The target is PlyM32: MRKIKEIIVHCSATREGKPFTVADIERWHRERGWKGCGYHYVITLDGKVEQGRPEQIAGAHCSGRNSESIGVCYIGGCDLVGKSKDTRTPEQKKAMVTLIRQLMQTHGISIKDVRCHNEFSTRACPSFSVQKLHKEILEG

The starting binder, a 68-residue minibinder, is the first template: NFLDELGLHSPAQIEAKLERLEAAFARFRKAVAEGKSGFTPKEIKAIVDAYDEMLGKLNSALNTDDEQ

The predicted pose of the binder on its target:
Amino acid sequence: MRKIKEIIVHCSATREGKPFTVADIERWHRERGWKGCGYHYVITLDGKVEQGRPEQIAGAHCSGRNSESIGVCYIGGCDLVGKSKDTRTPEQKKAMVTLIRQLMQTHGISIKDVRCHNEFSTRACPSFSVQKLHKEILEG
Amino acid sequence: NFLDELGLHSPAQIEAKLERLEAAFARFRKAVAEGKSGFTPKEIKAIVDAYDEMLGKLNSALNTDDEQ
């Protein structure tokens, strides 16, 4: 069993309101030559948490950090004209906090090890700051 | 690999493709709003879905190009 030390949060970078699912993400990743969905969890617009790659298998979501992390992706992250935006629905925000708290408890992960992709990349993913996410997890 | 089939071998090429795709989609959306697209509602939905699919694929490639 691989040891999980971090949770890293992403978006699909898809248009606000477009109801993609884990099946769509997996198709895109397979079409680029990967063995399946690079994320472990995908949160759809209605707040459903869909399983991607099993937790026992390292993800393909954050260079240099895949071996010891869980990738959590929400569907969205772009406004109607393709610019970065925190497009999470109320249902997605609630599901994300609930999921992350459960993963933190299961794997013994502290808040400082809940991260956003944009801490490790010049891209805006997940289209909000880790400080915003931490506040939601601690208050919510 | 769909990136190889499209001839997209760098992040810059992917970003340029995204820019062109969004410009085309903006023109399409304008034509639809003005009643000048020439497509049925079913066809408009299919075209919109195809654009969103390609945007998702290209953005996914950029968001995961950080993988070593």
């Amino acid at each position: 069993m691989r040891k999980i030390k971090e949770i890293i949060v992403h978006c699909s970078a898809t248009r606000e309101g477009k109801p993609f699912t884990v099946a769509d993400i997996e198709r895109w990743h397979r079409e680029r030559g990967w063995k399946g969905c690079g994320y472990h969890y995908v949160i759809t617009l209605d707040g459903k948490v869909e399983q991607g790659r099993p937790e026992q298998i390292a993800g393909a979501h954050c260079s240099g950090r895949n071996s010891e992390s869980i990738g959590v992706c929400y569907i969205g992250g772009c406004d109607l004209v393709g610019k970065s935006k925190d497009t999470r629905t109320p249902e997605q925000k609630k599901a994300m906090v609930t999921l992350i708290r459960q993963l933190m408890q299961t794997h013994g992960i502290s808040i400082k090890d809940v991260r956003c992709h944009n801490e490790f990349s010049t891209r805006a993913c997940p289209s909000f700051s880790v400080q915003k996410l931490h506040k939601e997890i601690l208050e919510g | 690999n769909f990136l190889d089939e499209l001839g997209l071998h760098s992040p810059a090429q992917i970003e340029a493709k995204l820019e062109r795709l969004e410009a085309a989609f903006a023109r399409f959306r304008k034509a639809v709003a003005e009643g000048k697209s020439g497509f049925t509602p079913k066809e408009i939905k299919a075209i919109v879905d195809a654009y969103d699919e390609m945007l998702g694929k290209l953005n996914s490639a950029l968001n995961t190009d950080d993988e070593q």

All structures and binding outcomes here are computed predictions rather than measurements.

## Design 1

Binder Asp52 forms salt bridges with target Arg15 and Lys18 and rests against Lys18 and Phe20. How does changing aspartate 52 to glutamate alter the predicted interaction?

Result: The predicted interaction is diminished, and the template stays. Glu52 still lies against target Lys18 but loses the salt bridges and the Phe20 contact. Since the charge is unchanged, the longer side chain probably misplaces the carboxylate.

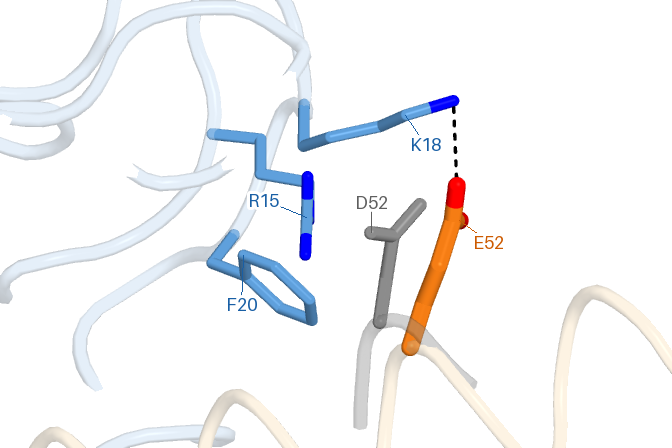
Aspartate 52 to glutamate, with the old side chain gray, the new one orange, and target Arg15, Lys18 and Phe20 blue. These views use one predicted model apiece and draw its polar contacts as dashes; a bond that most other predictions lack is treated as absent in the text.

## Design 2

This design changes phenylalanine 2 to asparagine, leucine 55 to tryptophan, leucine 62 to tyrosine and glutamate 67 to serine. Binder Phe2 rests on target Glu31 and Arg32, and Leu62 on target Arg123; Leu55 grazes target Arg15, and Glu67 target Ser63 and Asn66. What is the impact on the modelled bound state?

Result: The modelled bound state is essentially unaltered, so the template stays. Trp55 hydrogen-bonds to the backbone of target Ala13, and Ser67 to target Asn66, while Asn2 gives up the packing at its position. Gains and losses may cancel.

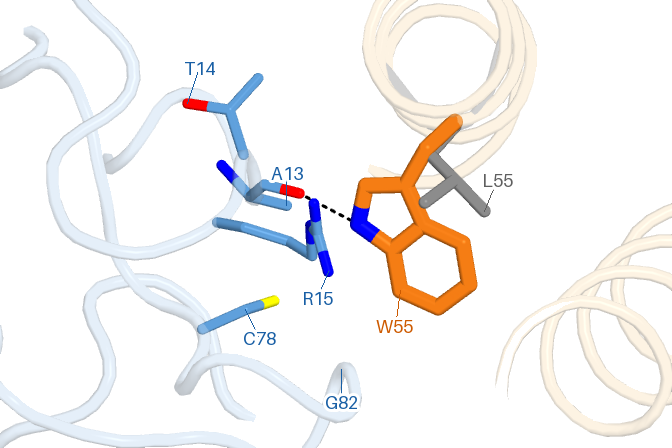
Leucine 55 to tryptophan, with target Ala13, Arg15 and Gly82.

## Design 3

Glu67, in the binder's tail, only brushes target Ser63 and Asn66. With glutamate 67 to serine alone, is the binder predicted to hold on more tightly?

Result: Seemingly yes, in the prediction, and this becomes the template. Ser67 makes no lasting contact, so its own interactions do not explain the gain. Elsewhere, binder Tyr51 and Leu55 replace Phe25 against target Arg15, and binder Arg29 no longer crowds that positive charge, which may help.

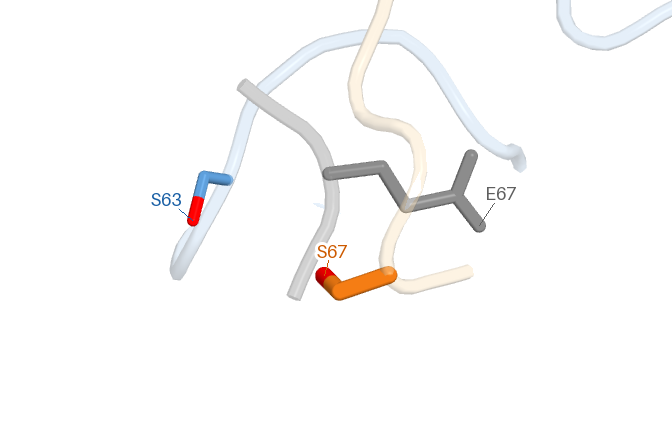
Glutamate 67 to serine, with target Ser63 and the old binder laid onto the new pose.

## Design 4

Ala61, on the binder's third helix, lightly touches target Arg32. Is predicted binding better after changing alanine 61 to tyrosine, or not?

Result: It is predicted to be far worse, and the change is dropped. Tyr61 packs and hydrogen-bonds with target Trp28 and Arg32, but binder Asn1 and Phe2 lose their hydrogen bonds to the target backbone. The bulky ring may displace the binder's N-terminus.

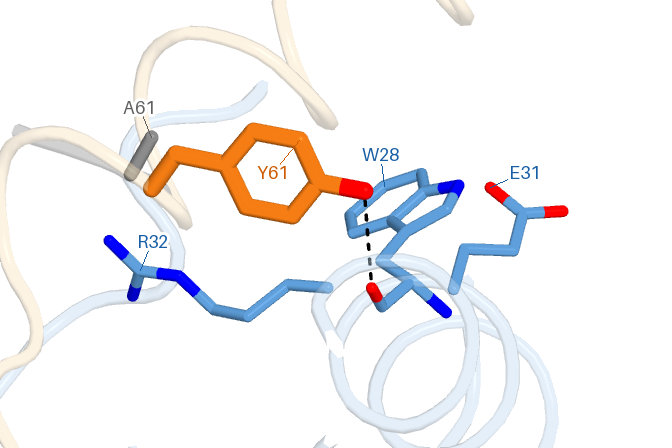
Alanine 61 to tyrosine, with target Trp28, Glu31 and Arg32.

## Design 5

Binder Ile47, on the third helix, has no persistent contact with the target. Suppose someone changes isoleucine 47 to valine. Would that be an upgrade for predicted binding?

Result: No, it is a large predicted downgrade, and the template stays. The binder cannot be placed reliably on the target, so contacts offer no explanation. The missing methyl group might loosen the binder's own fold.

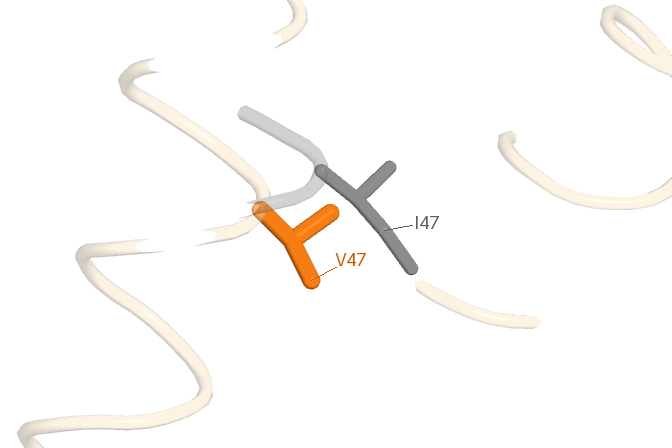
Isoleucine 47 to valine, with no target residue close enough to draw.

## Design 6

Asp66, in the binder's tail, forms a salt bridge with target Arg32. Is predicted binding diminished by changing aspartate 66 to methionine?

Result: Yes, predicted binding is diminished, and Asp66 stays. Met66 only skims target Arg32 and Trp34, and binder Tyr51 and Leu55 lose their packing on target Arg15. A neutral side chain cannot replace the charge pair, which likely contributes to the loss.

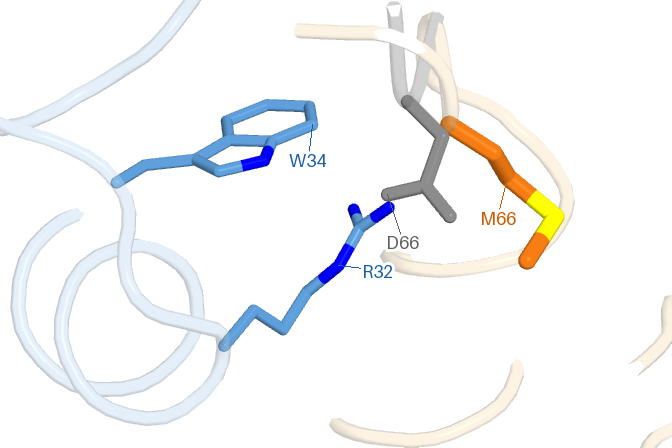
Aspartate 66 to methionine, with target Arg32 and Trp34.

## Design 7

Binder Ser60, on the third helix, hydrogen-bonds to target His29 and, through its backbone, to target Arg32. How does changing serine 60 to phenylalanine alter the computed interaction?

Result: The computed interaction is greatly diminished, and the template stays. No dependable bound arrangement emerges. A rigid ring may be too bulky for this site, and it cannot supply the hydroxyl's hydrogen bond.

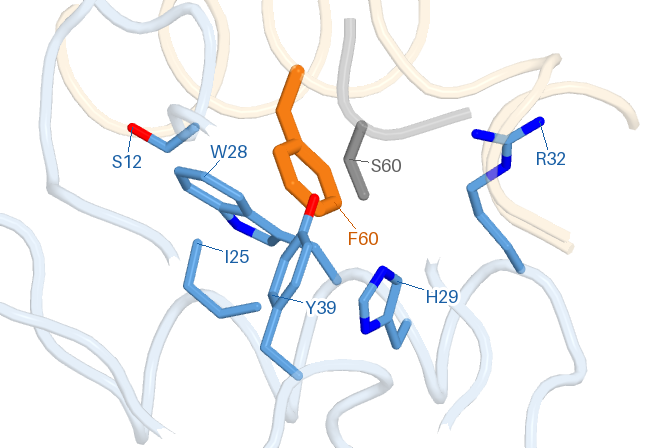
Serine 60 to phenylalanine, with target Trp28, His29, Arg32 and Tyr39.

## Design 8

The template's Asp66 still pairs with target Arg32. How would you characterise the impact of aspartate 66 to arginine on the modelled bound state?

Result: The modelled bound state is destabilised, and the change is dropped. Arg66 makes only glancing contact with target Arg32 and Trp34, although binder Asp49 gains a salt bridge to target Lys18. Methionine and arginine both fare worse than aspartate, suggesting that the negative charge matters here.

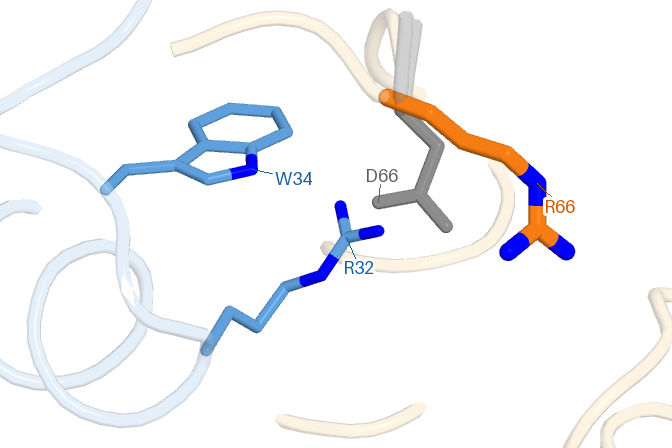
Aspartate 66 to arginine, with target Arg32 and Trp34.

## Design 9

The changes are arginine 29 to lysine, tyrosine 51 to tryptophan, glutamate 53 to serine and aspartate 66 to valine. Binder Arg29 grazes target Leu80 and Val81, and Tyr51 rests on target Arg15. Glu53 pairs with target Arg27 and hydrogen-bonds to target Trp28, while Asp66 pairs with target Arg32. Is this variant expected to hold on more tightly?

Result: Seemingly not; its predicted grip loosens greatly, and the template stays. Ser53 and Val66 lose the salt bridges, Lys29 and Trp51 make no regular contact, and binder Asp52 no longer pairs with target Arg15. Lost charge pairing is a plausible cause, but no single change can be blamed.

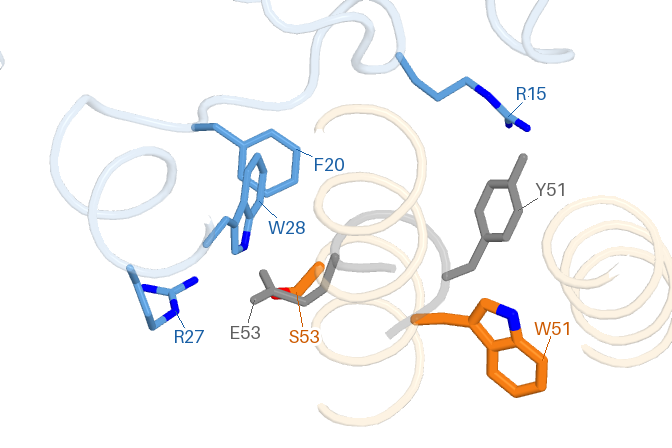
Glutamate 53 to serine and tyrosine 51 to tryptophan, with target Arg15, Phe20, Arg27 and Trp28.

## Design 10

Binder Ala61 just reaches target Arg32. Is computed binding better after changing alanine 61 to glutamine, or not?

Result: Not better; computed binding is about the same, and Ala61 stays. Gln61 packs and hydrogen-bonds with target Arg32, but binder Ser60 loses its bond to target His29, perhaps an even trade. Flexible glutamine seems easier to accommodate here than tyrosine.

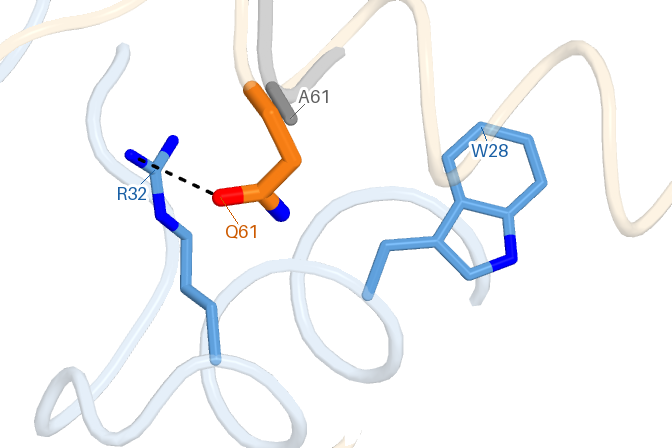
Alanine 61 to glutamine, with target Trp28 and Arg32.

## Design 11

This design changes arginine 29 to leucine, valine 48 to threonine, serine 60 to glutamine and serine 67 to glutamate. Binder Arg29 brushes target Leu80 and Val81, and Val48 target Arg15 and Lys18. Ser60 bonds to target His29 and Arg32, while Ser67 has no settled partner. Would these swaps be a predicted upgrade?

Result: Yes, a predicted upgrade, and this becomes the template. Gln60 keeps serine's bonds, adds hydrogen bonds to target Tyr39 and the Ser12 backbone, and lies against target Trp28. Glu67 rests on target Trp34, Leu29 and Thr48 remain peripheral, and binder Phe25 returns to target Arg15. Glutamine's longer polar reach may help, though this design does not isolate it.

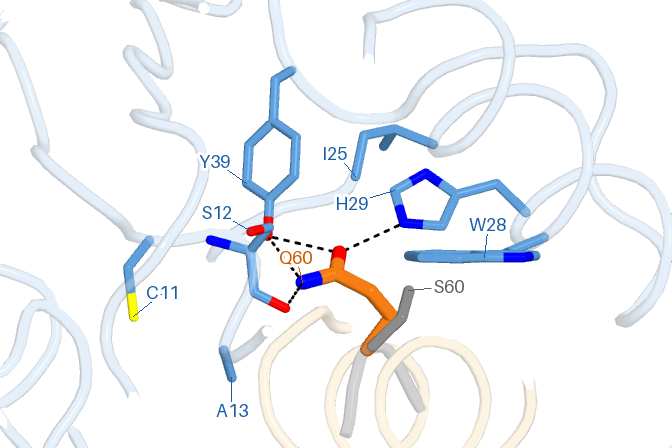
Serine 60 to glutamine, with target Ser12, Trp28, His29 and Tyr39.

## Design 12

Binder Asn59, on the third helix, sits against target Ala13 and hydrogen-bonds to its backbone and to target Arg123. Is modelled binding diminished by changing asparagine 59 to tryptophan?

Result: Yes, modelled binding is diminished, and Asn59 stays. Trp59 keeps only the packing, and binder Asn63 also loses its bond to target Arg123. The site appears to suit a small amide better than a large ring.

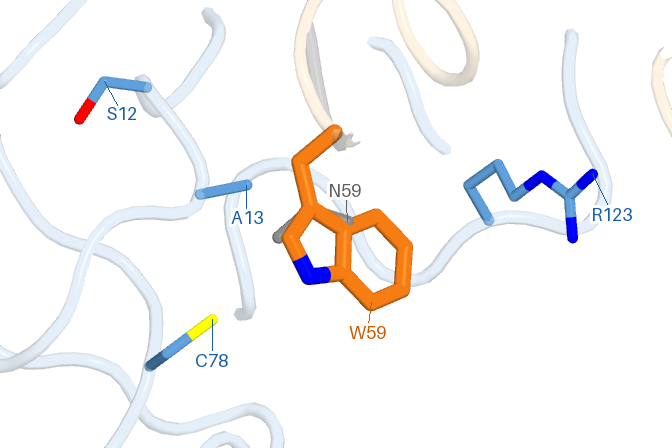
Asparagine 59 to tryptophan, with target Ser12, Ala13, Cys78 and Arg123.

## Design 13

The changes are glutamate 15 to aspartate, leucine 18 to isoleucine, phenylalanine 25 to tryptophan and aspartate 65 to leucine. On the binder's second helix, Glu15 and Leu18 graze target Arg123 and Phe25 rests on target Arg15; in the tail, Asp65 meets target Ser63. How is the predicted interaction altered?

Result: The predicted interaction is diminished, and the template stays. Asp15 gains a salt bridge to target Arg123, and Trp25 adds contacts with target Leu80 and Val81. However, Leu65 leaves target Ser63, and binder Leu55 and Thr64 lose packing on target Arg15 and His61, respectively. These losses may outweigh the gains, but the changes cannot be separated.

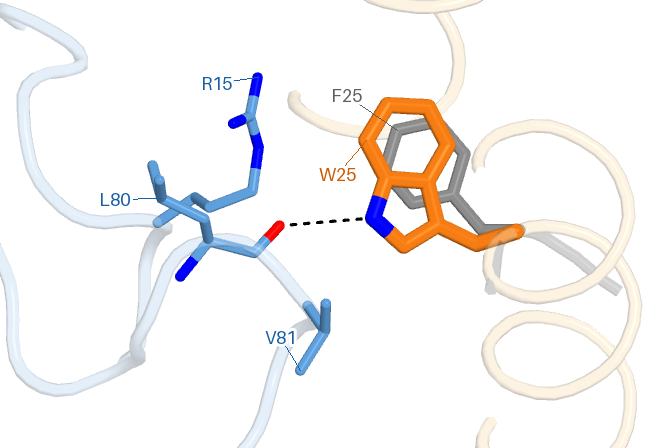
Phenylalanine 25 to tryptophan, with target Arg15, Leu80 and Val81.

## Design 14

The side chain of binder Gln60 hydrogen-bonds to target His29, Tyr39 and the Ser12 backbone. What impact does glutamine 60 to leucine have on the computed bound state?

Result: The computed bound state is destabilised, and Gln60 stays. Leu60 nestles among target Ser12, Ile25, Trp28, His29 and Tyr39 but forms no hydrogen bonds. Together with the phenylalanine result, this suggests that the pocket needs a polar partner as well as a fit.

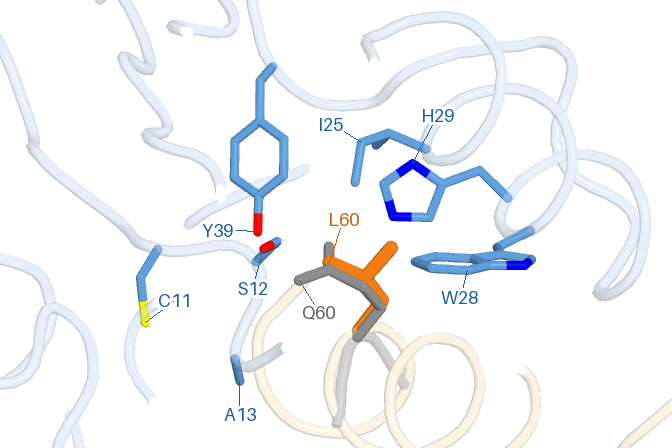
Glutamine 60 to leucine, with target Ser12, Ile25, Trp28, His29 and Tyr39.

## Design 15

Binder Phe25 lies against target Arg15. With phenylalanine 25 to histidine, is the binder expected to hold on more tightly?

Result: Seemingly not; its predicted grip is far looser, and Phe25 stays. His25 hydrogen-bonds to target Arg15, but binder Tyr51 and Leu55 stop packing on that arginine, and binder Asp52 comes off target Phe20. The polar ring probably disturbs the nonpolar surface around the arginine.

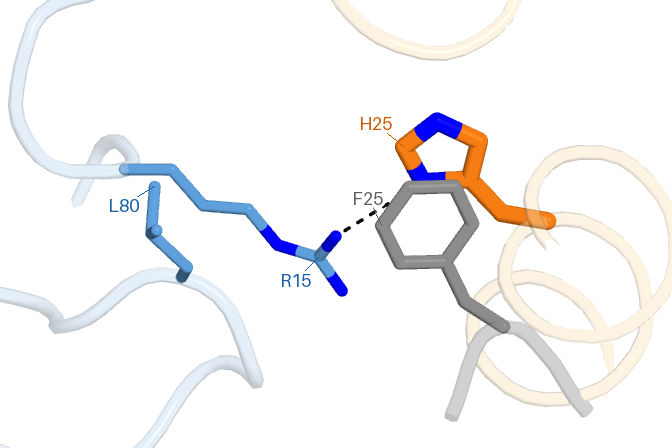
Phenylalanine 25 to histidine, with target Arg15 and Leu80.

## Design 16

Binder Leu18 makes only faint contact with target Arg123. Is predicted binding better after changing leucine 18 to aspartate, or not?

Result: It is predicted to be worse, and the change is dropped. Despite its charge, Asp18 forms no lasting contact with the arginine, while binder Ala26 gains packing on target Val81. The contacts do not explain the loss; aspartate's poor fit in helices might.

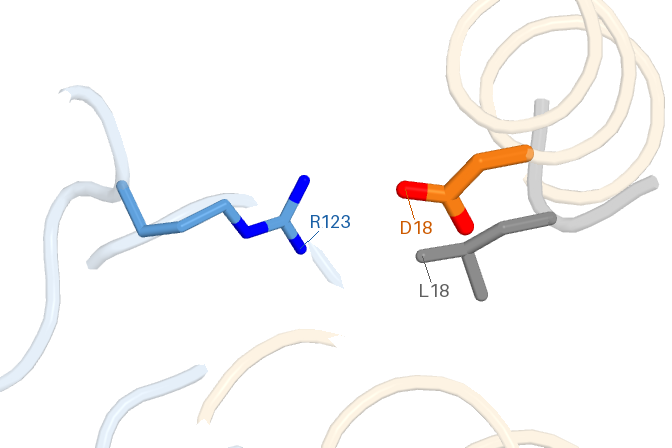
Leucine 18 to aspartate, with target Arg123.

## Design 17

Pro11, early in the binder's second helix, has no regular target partner. Suppose someone changes proline 11 to lysine. Would that be an upgrade for modelled binding?

Result: No, it is predicted to be more of a wash, and the template stays. Lys11 finds no partner either, probably because this position lies away from the interface.

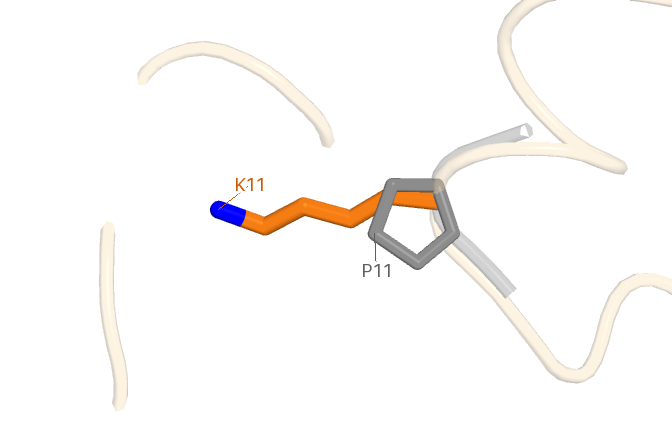
Proline 11 to lysine, with no target residue near enough to draw.

## Design 18

Binder Glu22, on the second helix, skims target Val81, Gly82 and Lys83. Is predicted binding diminished by changing glutamate 22 to methionine?

Result: No, predicted binding is enhanced, and this becomes the template. Met22 settles against target Gly82 and Lys83, and binder Leu55 also reaches that glycine, although binder Phe2 and Ala61 lose backbone hydrogen bonds. A flexible nonpolar chain likely covers this target loop better than a carboxylate does.

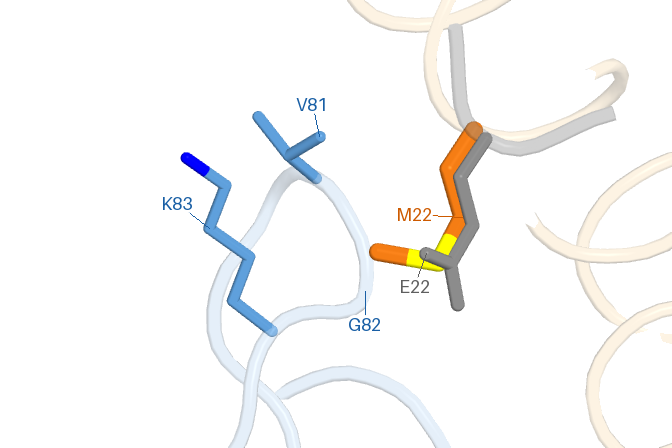
Glutamate 22 to methionine, with target Val81, Gly82 and Lys83.

## What the predictions favor

The best design overall is Design 18: NFLDELGLHSPAQIEAKLERLMAAFARFLKAVAEGKSGFTPKEIKAITDAYDEMLGKLNQALNTDDEQ

It is predicted to bind far better than the start, with a confidently modelled interface. It carries glutamate 22 to methionine, arginine 29 to leucine, valine 48 to threonine and serine 60 to glutamine.

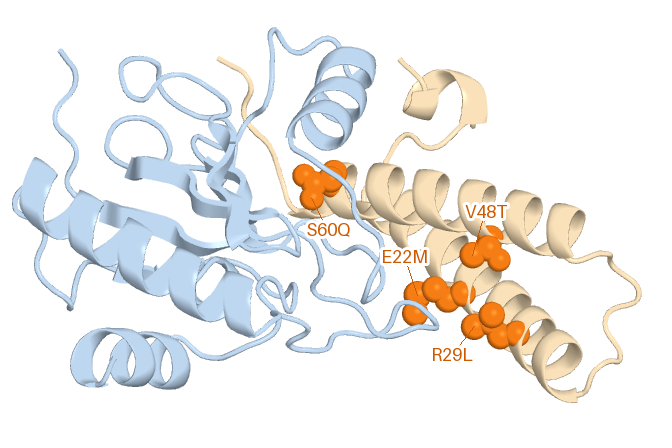
The final complex, with the target pale blue, the binder pale orange and side chains that differ from the start as orange spheres.

The binder's third helix carries most of the interface. There the predictions favor acids facing the target's basic residues: Asp52 for target Arg15 and Lys18, Asp49 for target Lys18, and Glu53 for target Arg27. Binder Lys57 pairs with target Glu31. They also favor amides, with Asn59 bonding to target Ala13 and Arg123, and Gln60 reaching target Ser12, His29 and Tyr39.

Aromatic or nonpolar side chains are favored around target Arg15, where binder Phe25, Tyr51 and Leu55 sit, and against target Gly82 and Lys83, where binder Met22 lies. In the binder's tail, Asp66 is preferred to the replacements tried, although its salt bridge is not among the final contacts.

The predictions disfavor large rings at binder positions 59, 60 and 61, leucine in place of Gln60, a longer acid at 52 and histidine at 25. They also favor keeping binder Leu18 and Ile47, which hardly meet the target but may support the fold.